The target is an SRPBCC family protein from Nocardiaceae: MATLTTMPKWFELQPCDESFLSTAPMINRFSVELPVSSETAWLEMTQAGALSWCTFITGSRYLTPQPLGVGTVRELSMMPSSIKAKEHYFLWDETPNNHYHNTFYVSELTAPGLHRFAEDVLIEQLSAGSRLTWTFAIEPKPGFRAPLRFGSAIITNALRRTVKETKTYFDGLSARSHN

The starting design is a 94-residue minibinder: MEEVVKVSSATITEKDENGNEVAEVKILLDDGTVIEAKLKEDVETSERGRVIYFLSIAFGVYLIVVEVDGRRYVIAAALSEEGEYKLQQKARLD

Co-folded model of the target and the binder:
């Protein structure tokens, strides 16, 4: 039986609304076509333990009971240094055969320096497959603006890698199901 | 005449020899001086400088601001595909 030897320090972030996805000082938006239906992509992206295919994600679990929707809280664990985030969903739209959409803001993070952080996932049904559009919106605290700006290209590349790994996962999933 | 002290390399250790999470950086300057800092503890200093900010940013990125001889530099390190944090970018801030 393990005992707690250290406790991570949690830093509070500010909530945001959907407008932050277009007004944040750092916005990264990526779109990829997936060789699976929008429903399949949605189920994979929202299940317990989702995102395990991403190098930077080391854990994912829901802290709130089913059903998933507005008010759901997910705890995500990620690199570096086992950073943990509490993700509070404030938009959750399921329109079968058309699109699926969620948005969360991060309320708490075990890393300092951020004022607001939000993600938006849109999955649109295509005639063959689906389109994932993933938006990351980040705002530093005032004293951290310069460091974040200098690191922005590196952060963009890390986010692009996350999206690429997600497409690779679905490419592999599609190949297995077609056999 | 302008003199610029360059950051030669940065090594980031996330676990100590016992497996505890520590998030420590060692910054090597081009004259051999080493500056050290730990994310969860007070910033360590040397006669030539100190770490001003040591930030872990999601998505496998560390941002570090170091002061050397009164001048500030930014270092960005990112997790490589080989699993090591590598210096990706350095610049003078002021």
């Amino acid at each position: 039986m393990a005992t707690l030897t250290t406790m991570p320090k949690w830093f509070e972030l500010q909530p945001c609304d959907e407008s932050f996805l277009s007004t944040a000082p750092m916005i990264n938006r990526f779109s990829v076509e997936l060789p699976v239906s929008s429903e399949t992509a949605w189920l994979e992206m929202t299940q317990a333990g989702a995102l395990s295919w991403c190098t930077f994600i080391t854990g994912s679990r829901y802290l709130t009971p089913q059903p998933l929707g507005v008010g759901t809280v997910r705890e995500l664990s990620m690199m570096p240094s086992s950073i943990k985030a509490k993700e509070h969903y404030f938009l959750w739209d399921e329109t079968p055969n058309n699109h699926y959409h969620n948005t969360f803001y991060v309320s708490e993070l075990t890393a300092p320096g951020l004022h607001r952080f939000a993600e938006d996932v849109l999955i649109e049904q295509l005639s063959a497959g689906s389109r994932l559009t993933w938006t990351f919106a980040i705002e530093p605290k005032p004293g951290f603006r310069a460091p974040l700006r200098f690191g922005s290209a590196i952060i963009t590349n890390a986010l692009r890698r996350t999206v690429k790994e997600t497409k690779t996962y679905f490419d592999g999933l599609s190949a297995r199901s077609h056999n | 005449m302008e003199e610029v002290v360059k950051v030669s390399s940065a090594t980031i250790t996330e676990k100590d020899e016992n497996g505890n999470e520590v998030a420590e950086v060692k910054i090597l300057l081009d004259d051999g001086t080493v500056i050290e800092a730990k994310l969860k503890e007070d910033v360590e200093t040397s006669e030539r400088g100190r770490v001003i900010y040591f930030l872990s940013i999601a998505f496998g990125v560390y941002l570090i601001v170091v002061e050397v001889d009164g001048r500030r530099y930014v270092i960005a390190a990112a997790l490589s595909e080989e699993g090591e944090y590598k210096l990706q970018q350095k610049a003078r801030l002021d």

The site is largely hydrophobic. The binder loop carrying A58 and F59 reaches target M78, F117, F136 and L159, while nearby binder strands cover target F144 and a helical surface that includes F150, I154 and I155. At a more polar edge, binder E14 and E21 hydrogen-bond to target S81 and S82. All structures and outcomes here are a model's predictions, unverified by experiment.

## Round 1: A58P/F59Y

The loop replacements A58P/F59Y give a far better predicted binder, and both are carried forward. Alanine touched only target M78, whereas proline also reaches I83, L109, L114 and F117. Tyrosine keeps phenylalanine's contacts, adds target F56, I57 and T162, and hydrogen-bonds to target E119. The pair seems to fill a greasy pocket more fully while offering its acidic residue a hydroxyl partner.

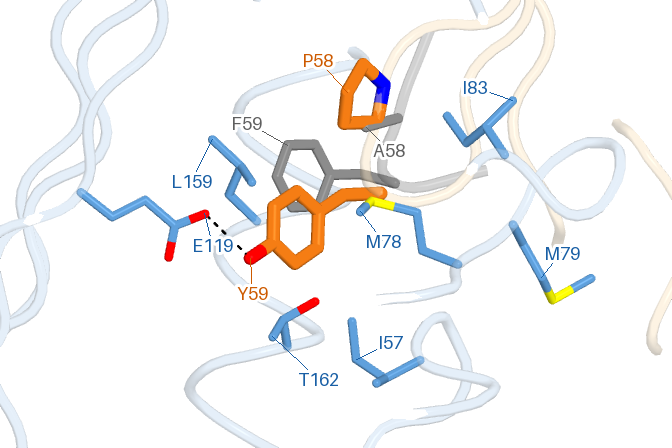
A58P/F59Y, with old side chains in gray, new ones in orange, and target residues including M78, I83, E119 and L159 in blue. Here and below, any dashes link polar atoms that lie close in one sampled model; the description keeps to bonds found in a majority of the models.

## Round 2: E14N/L55M/Q88R

With the strand replacements E14N/L55M/Q88R, the design is predicted to bind more weakly than the best design so far. The shorter N14 loses the hydrogen bond to target S81, and M55 leaves target F144 for G113, L114 and P140 as the binder shifts. R88 still meets target I154. The lost polar anchoring may contribute, but no replacement is tested alone.

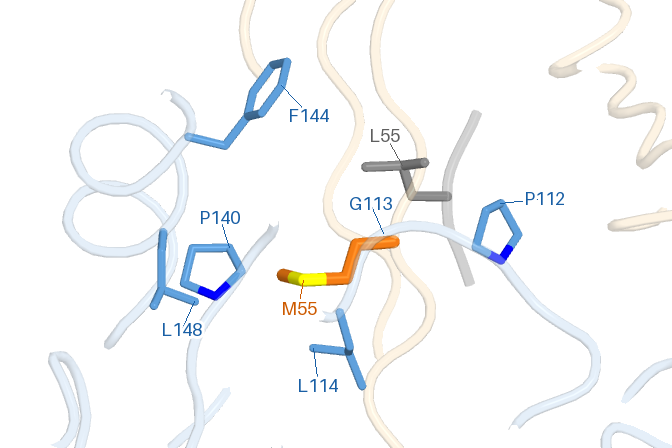
L55M among target G113, L114, P140 and F144.

## Round 3: L39N/F54V/Q89K

L39N/F54V/Q89K is predicted to stabilize the complex and is kept. On strand 7, Q89 had no lasting contact, but lysine lies against target F150 and hydrogen-bonds to its backbone, as suits a long hydrocarbon stem with a polar tip. Binder N39 and V54 make no steady contact, so K89 is a plausible, though unproven, source of the gain.

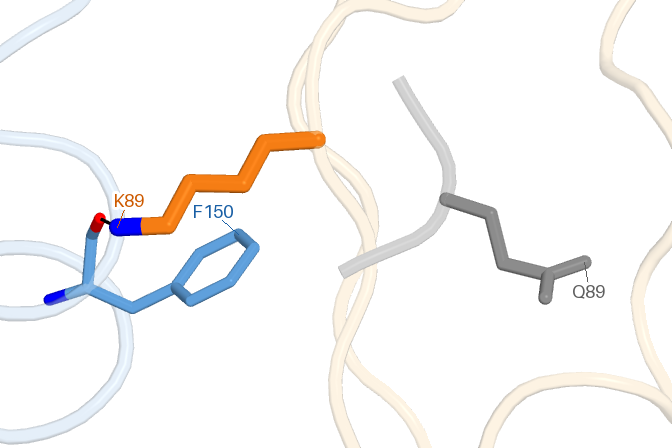
Q89K beside target F150, with the old binder overlaid on the new pose.

## Round 4: E14V/N20E/K40D

E14V/N20E/K40D makes a much poorer predicted binder and is dropped. On strand 1, valine cannot reproduce glutamate's hydrogen bonds to target S81, while binder positions 20 and 40 engage the target neither before nor after. The binder moves, and its Y59 loses a backbone hydrogen bond with target M79.

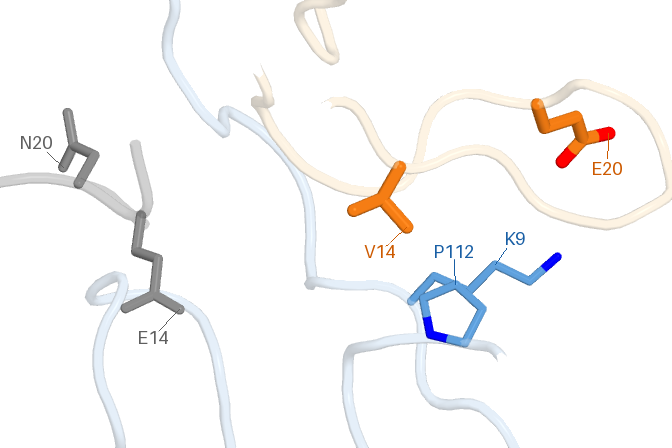
E14V/N20E with target K9 and P112, the old binder overlaid on the new pose.

## Round 5: Y53A/I57A

Trimming strand 4 with Y53A/I57A is predicted to be very harmful. A53 still meets target F144, but A57 only grazes target I155, where isoleucine was well seated. Binder P58 also loses target I83, L109 and L114, suggesting that bulk on this strand helps hold the neighboring loop in its pocket.

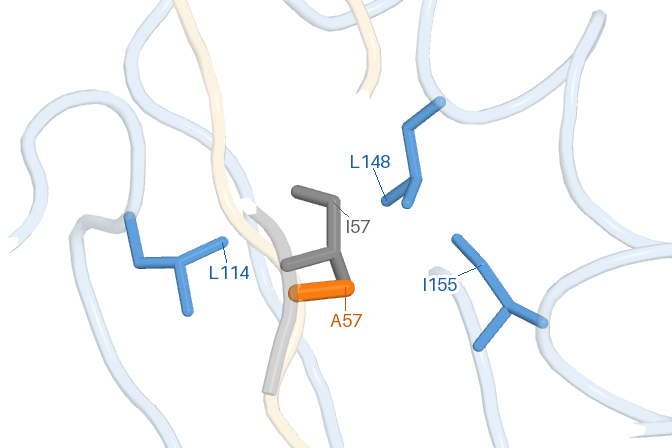
I57A near target L114, L148 and I155.

## Round 6: Y53R

Y53R alone leaves the design less likely to bind, by the model, so tyrosine stays. Both side chains rest on target F144, and the contacts do not explain the difference. Tyrosine may simply fit there better than a flexible, charged chain.

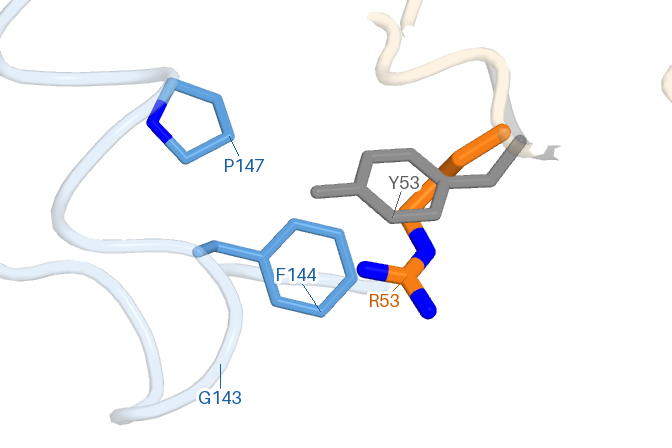
Y53R beside target G143, F144 and P147.

## Round 7: P58K

Back in the pocket loop, P58K is predicted to destabilize the complex greatly. Lysine forms salt bridges with target E87 and E119 but gives up proline's contacts with I83, L109 and L114, and the binder is displaced. The salt bridges probably cannot repay the cost of burying a charge and losing a rigid, nonpolar ring.

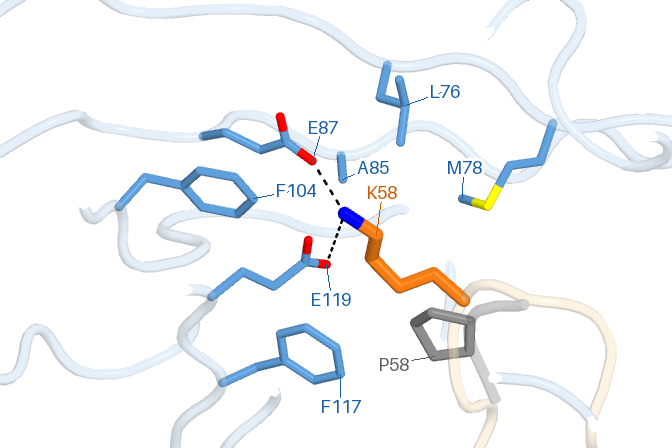
P58K among target M78, E87, F117 and E119.

## Round 8: Y59V

Next door, Y59V yields a poorer predicted binder. Valine touches target F56, A158 and L159, but no longer reaches F117, F136 or T162, and the hydrogen bonds to target E119 and M79 disappear. A small hydrophobic side chain appears insufficient for this pocket, and Y59 remains.

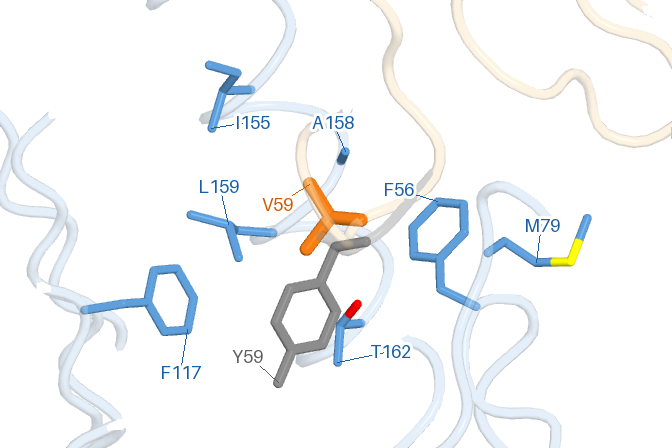
Y59V with target F56, F117, A158 and L159.

## Round 9: Y62L

On strand 5, Y62L is predicted to be harmless but no help, and is not adopted. Leucine loses tyrosine's contact with target P80 and its hydrogen bond to S81. The binder settles differently, and its Y53 gains hydrogen bonds to the backbone of target G113 and K141, which may offset the loss.

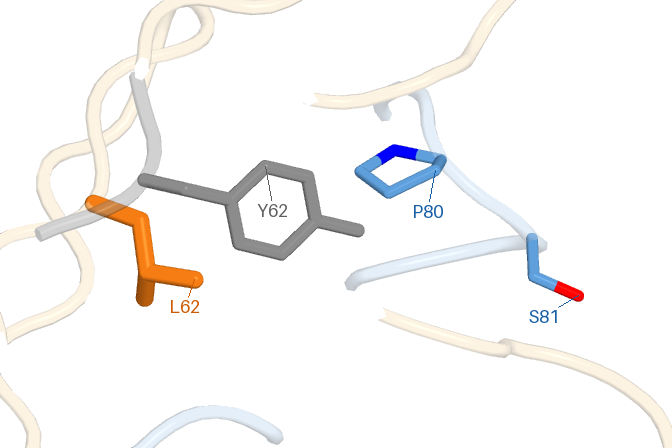
Y62L near target P80 and S81.

## Round 10: K40D

With K40D alone, the design is predicted to bind more tightly and becomes the best design so far. Lysine had no steady partner from this loop position, whereas aspartate, in a shifted pose, forms a salt bridge with target K9 and touches F11. Reversing the charge plausibly lets the loop approach K9. The same replacement was part of round 4, which shows how a combination can hide a useful change.

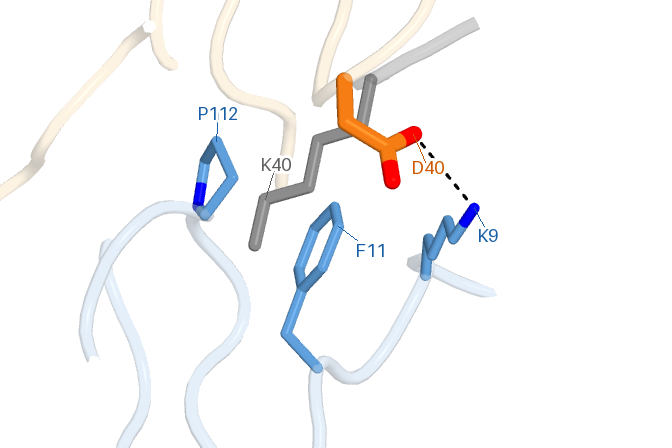
K40D with target K9, F11 and P112, the old binder overlaid on the new pose.

## Round 11: I52N/Y53Q/K90M

I52N/Y53Q/K90M is predicted to be harmful. On strand 4, I52 and Y53 both lay against target F144; asparagine loses it and glutamine only brushes it. Tyrosine's hydrogen bonds to the backbone of target G113 and K141 also go as the binder moves. Binder position 90 stays at the fringe of target F150, so the strand 4 changes are the likelier cause.

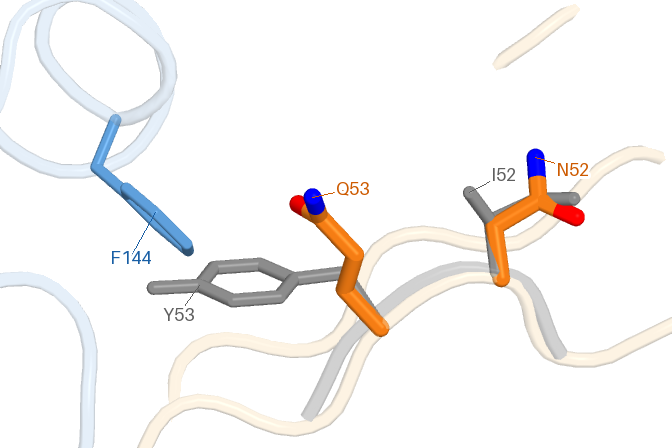
I52N/Y53Q beside target F144, with the old binder overlaid on the new pose.

## Round 12: Y53R/S56A

Weaker binding is predicted for Y53R/S56A, which is also set aside. A56 preserves serine's backbone hydrogen bond with target P112 and adds contact with A111. Arginine touches target G143 and F144 but lacks tyrosine's bonds to G113 and K141. Together with round 6, this suggests that arginine is a poor substitute here.

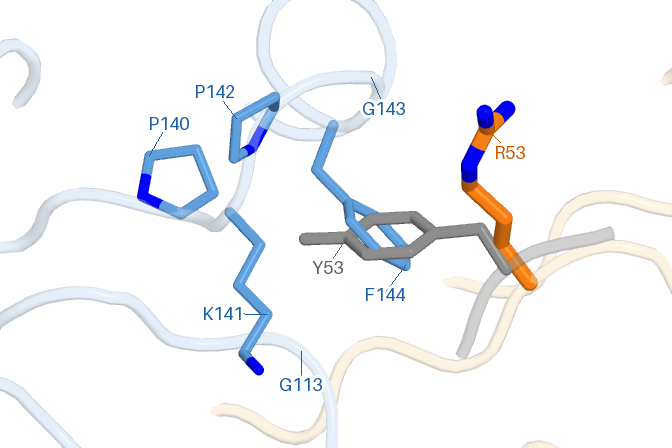
Y53R among target G113, K141, G143 and F144.

## Round 13: E21K/K90Y

E21K/K90Y produces a better predicted binder, and both replacements are kept. On strand 2, lysine retains target S82 but loses glutamate's contact with T110 and salt bridge with K84. Y90, like the lysine before it, only skims target F150. Binder D40 gains target P112 while losing its salt bridge to K9. These contacts do not readily explain the improvement.

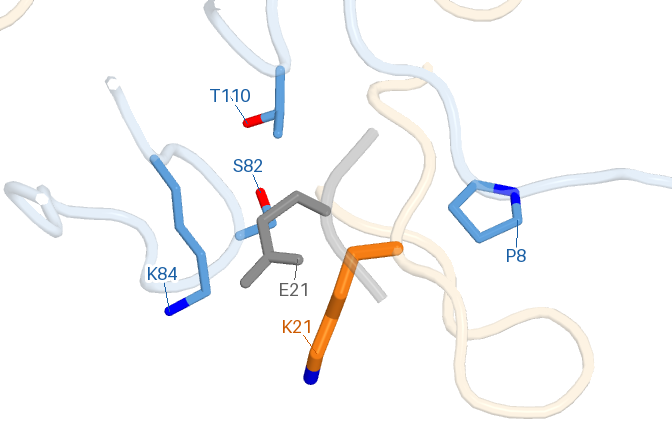
E21K with target P8, S82, K84 and T110.

## Round 14: I57N

The strand 4 replacement I57N makes the design far less likely to bind, by the model. Isoleucine spanned target I138 and I155, but asparagine meets only I155, and binder P58 loses target L114. The two side chains are similar in size, so the likely problem is a polar amide in hydrophobic surroundings.

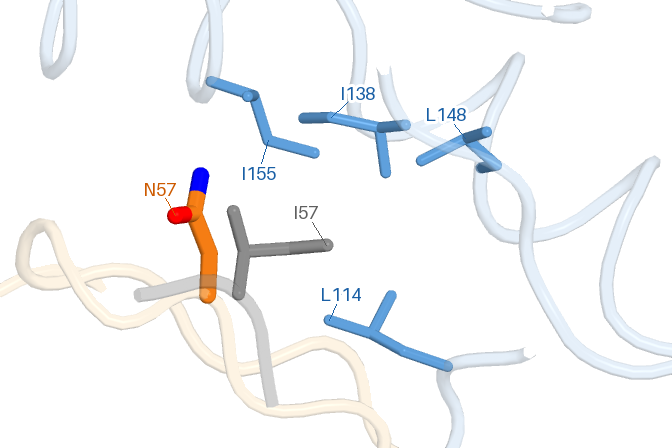
I57N among target L114, I138, L148 and I155.

## Round 15: E41W/Y53F

E41W/Y53F is predicted to destabilize the complex severely. Loop residue E41 was marginally in touch with target K9, and tryptophan finds no steady partner. F53 lies against target F144 and P147 but, lacking a hydroxyl, loses the bonds to G113 and K141. That hydroxyl may matter, although the tryptophan could share the blame.

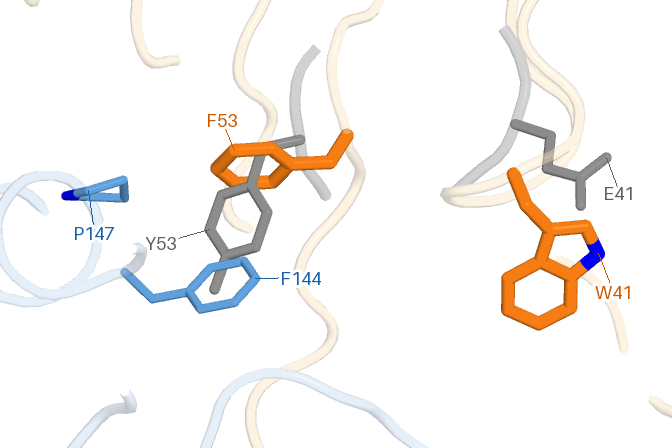
E41W/Y53F with target F144 and P147, the old binder overlaid on the new pose.

## Round 16: N18I/I52Y

With N18I/I52Y, predicted binding is much weaker. Loop residue I18 only grazes target L4 and T6, and Y52 loses isoleucine's contact with target F144. The binder shifts and its Y53 loses the hydrogen bond to target G113, perhaps because the larger neighbor disturbs how strand 4 sits.

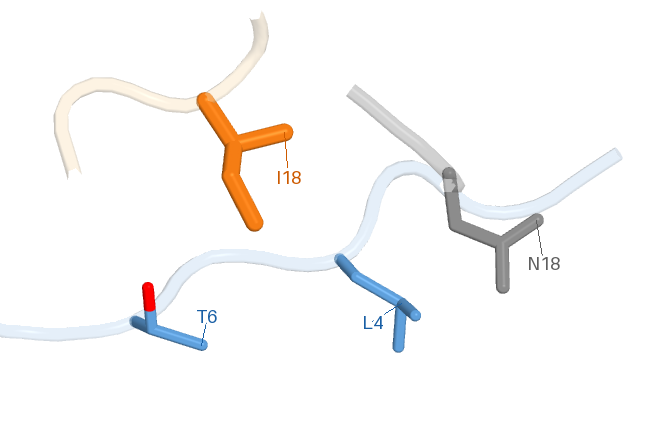
N18I near target L4 and T6, with the old binder overlaid on the new pose.

## Round 17: V74L/Y90E

V74L/Y90E is a poorer predicted binder than the best design so far. On strand 6, leucine touches target P147 and F150 just as valine did, while E90 loses tyrosine's faint contact with F150. That target ring also trades binder K89 for L93. These modest changes leave the cause unclear.

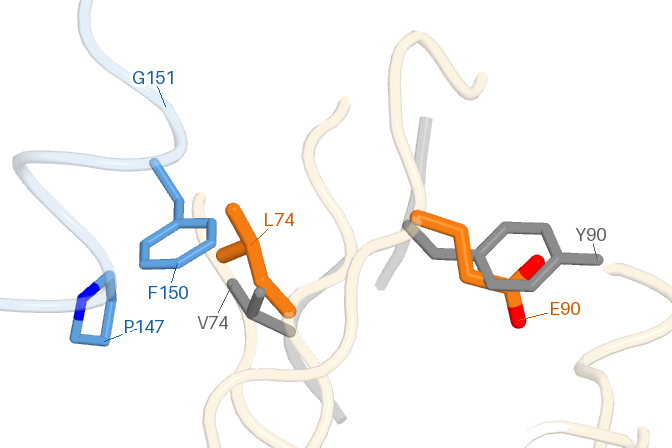
V74L/Y90E beside target P147, F150 and G151.

## What the target wants

The best design overall comes from round 13: MEEVVKVSSATITEKDENGNKVAEVKILLDDGTVIEAKNDEDVETSERGRVIYVLSIPYGVYLIVVEVDGRRYVIAAALSEEGEYKLQKYARLD

It carries E21K/L39N/K40D/F54V/A58P/F59Y/Q89K/K90Y and is a far better predicted binder than the start, with a confidently modelled interface.

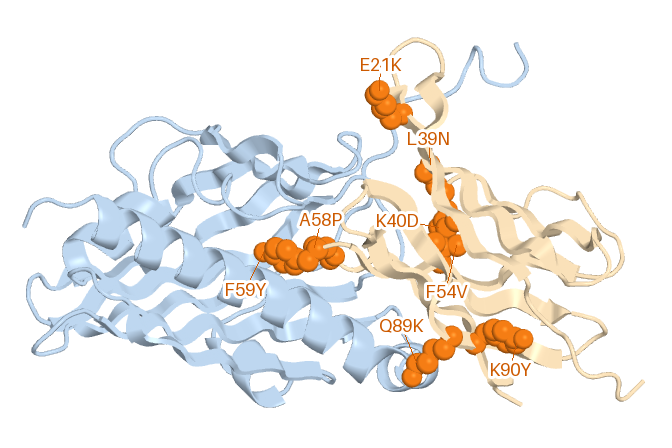
The final complex, with the target in pale blue, the binder in pale orange and side chains that differ from the start as orange spheres.

The predictions favor a snug, mostly nonpolar center. Binder I57 spans target I138 and I155, binder P58 fits against target M78, L114 and F117, and binder Y59 combines aromatic packing with a hydrogen bond to target E119. Nearby, they favor isoleucine at binder position 52 and tyrosine at 53, both against target F144, with the tyrosine also bonding to the target backbone.

At the edges, the model prefers aspartate to lysine at binder position 40. Binder E14, bonding to target S81 and S82, and binder K89, lying on target F150, also appear useful, though that evidence comes from combined replacements.

The predictions argue against a polar side chain at binder position 57, a small one at 59, and giving up tyrosine at 53. They also warn against lysine at 58, even though it forms salt bridges: in this pocket, close hydrophobic packing appears to count for more.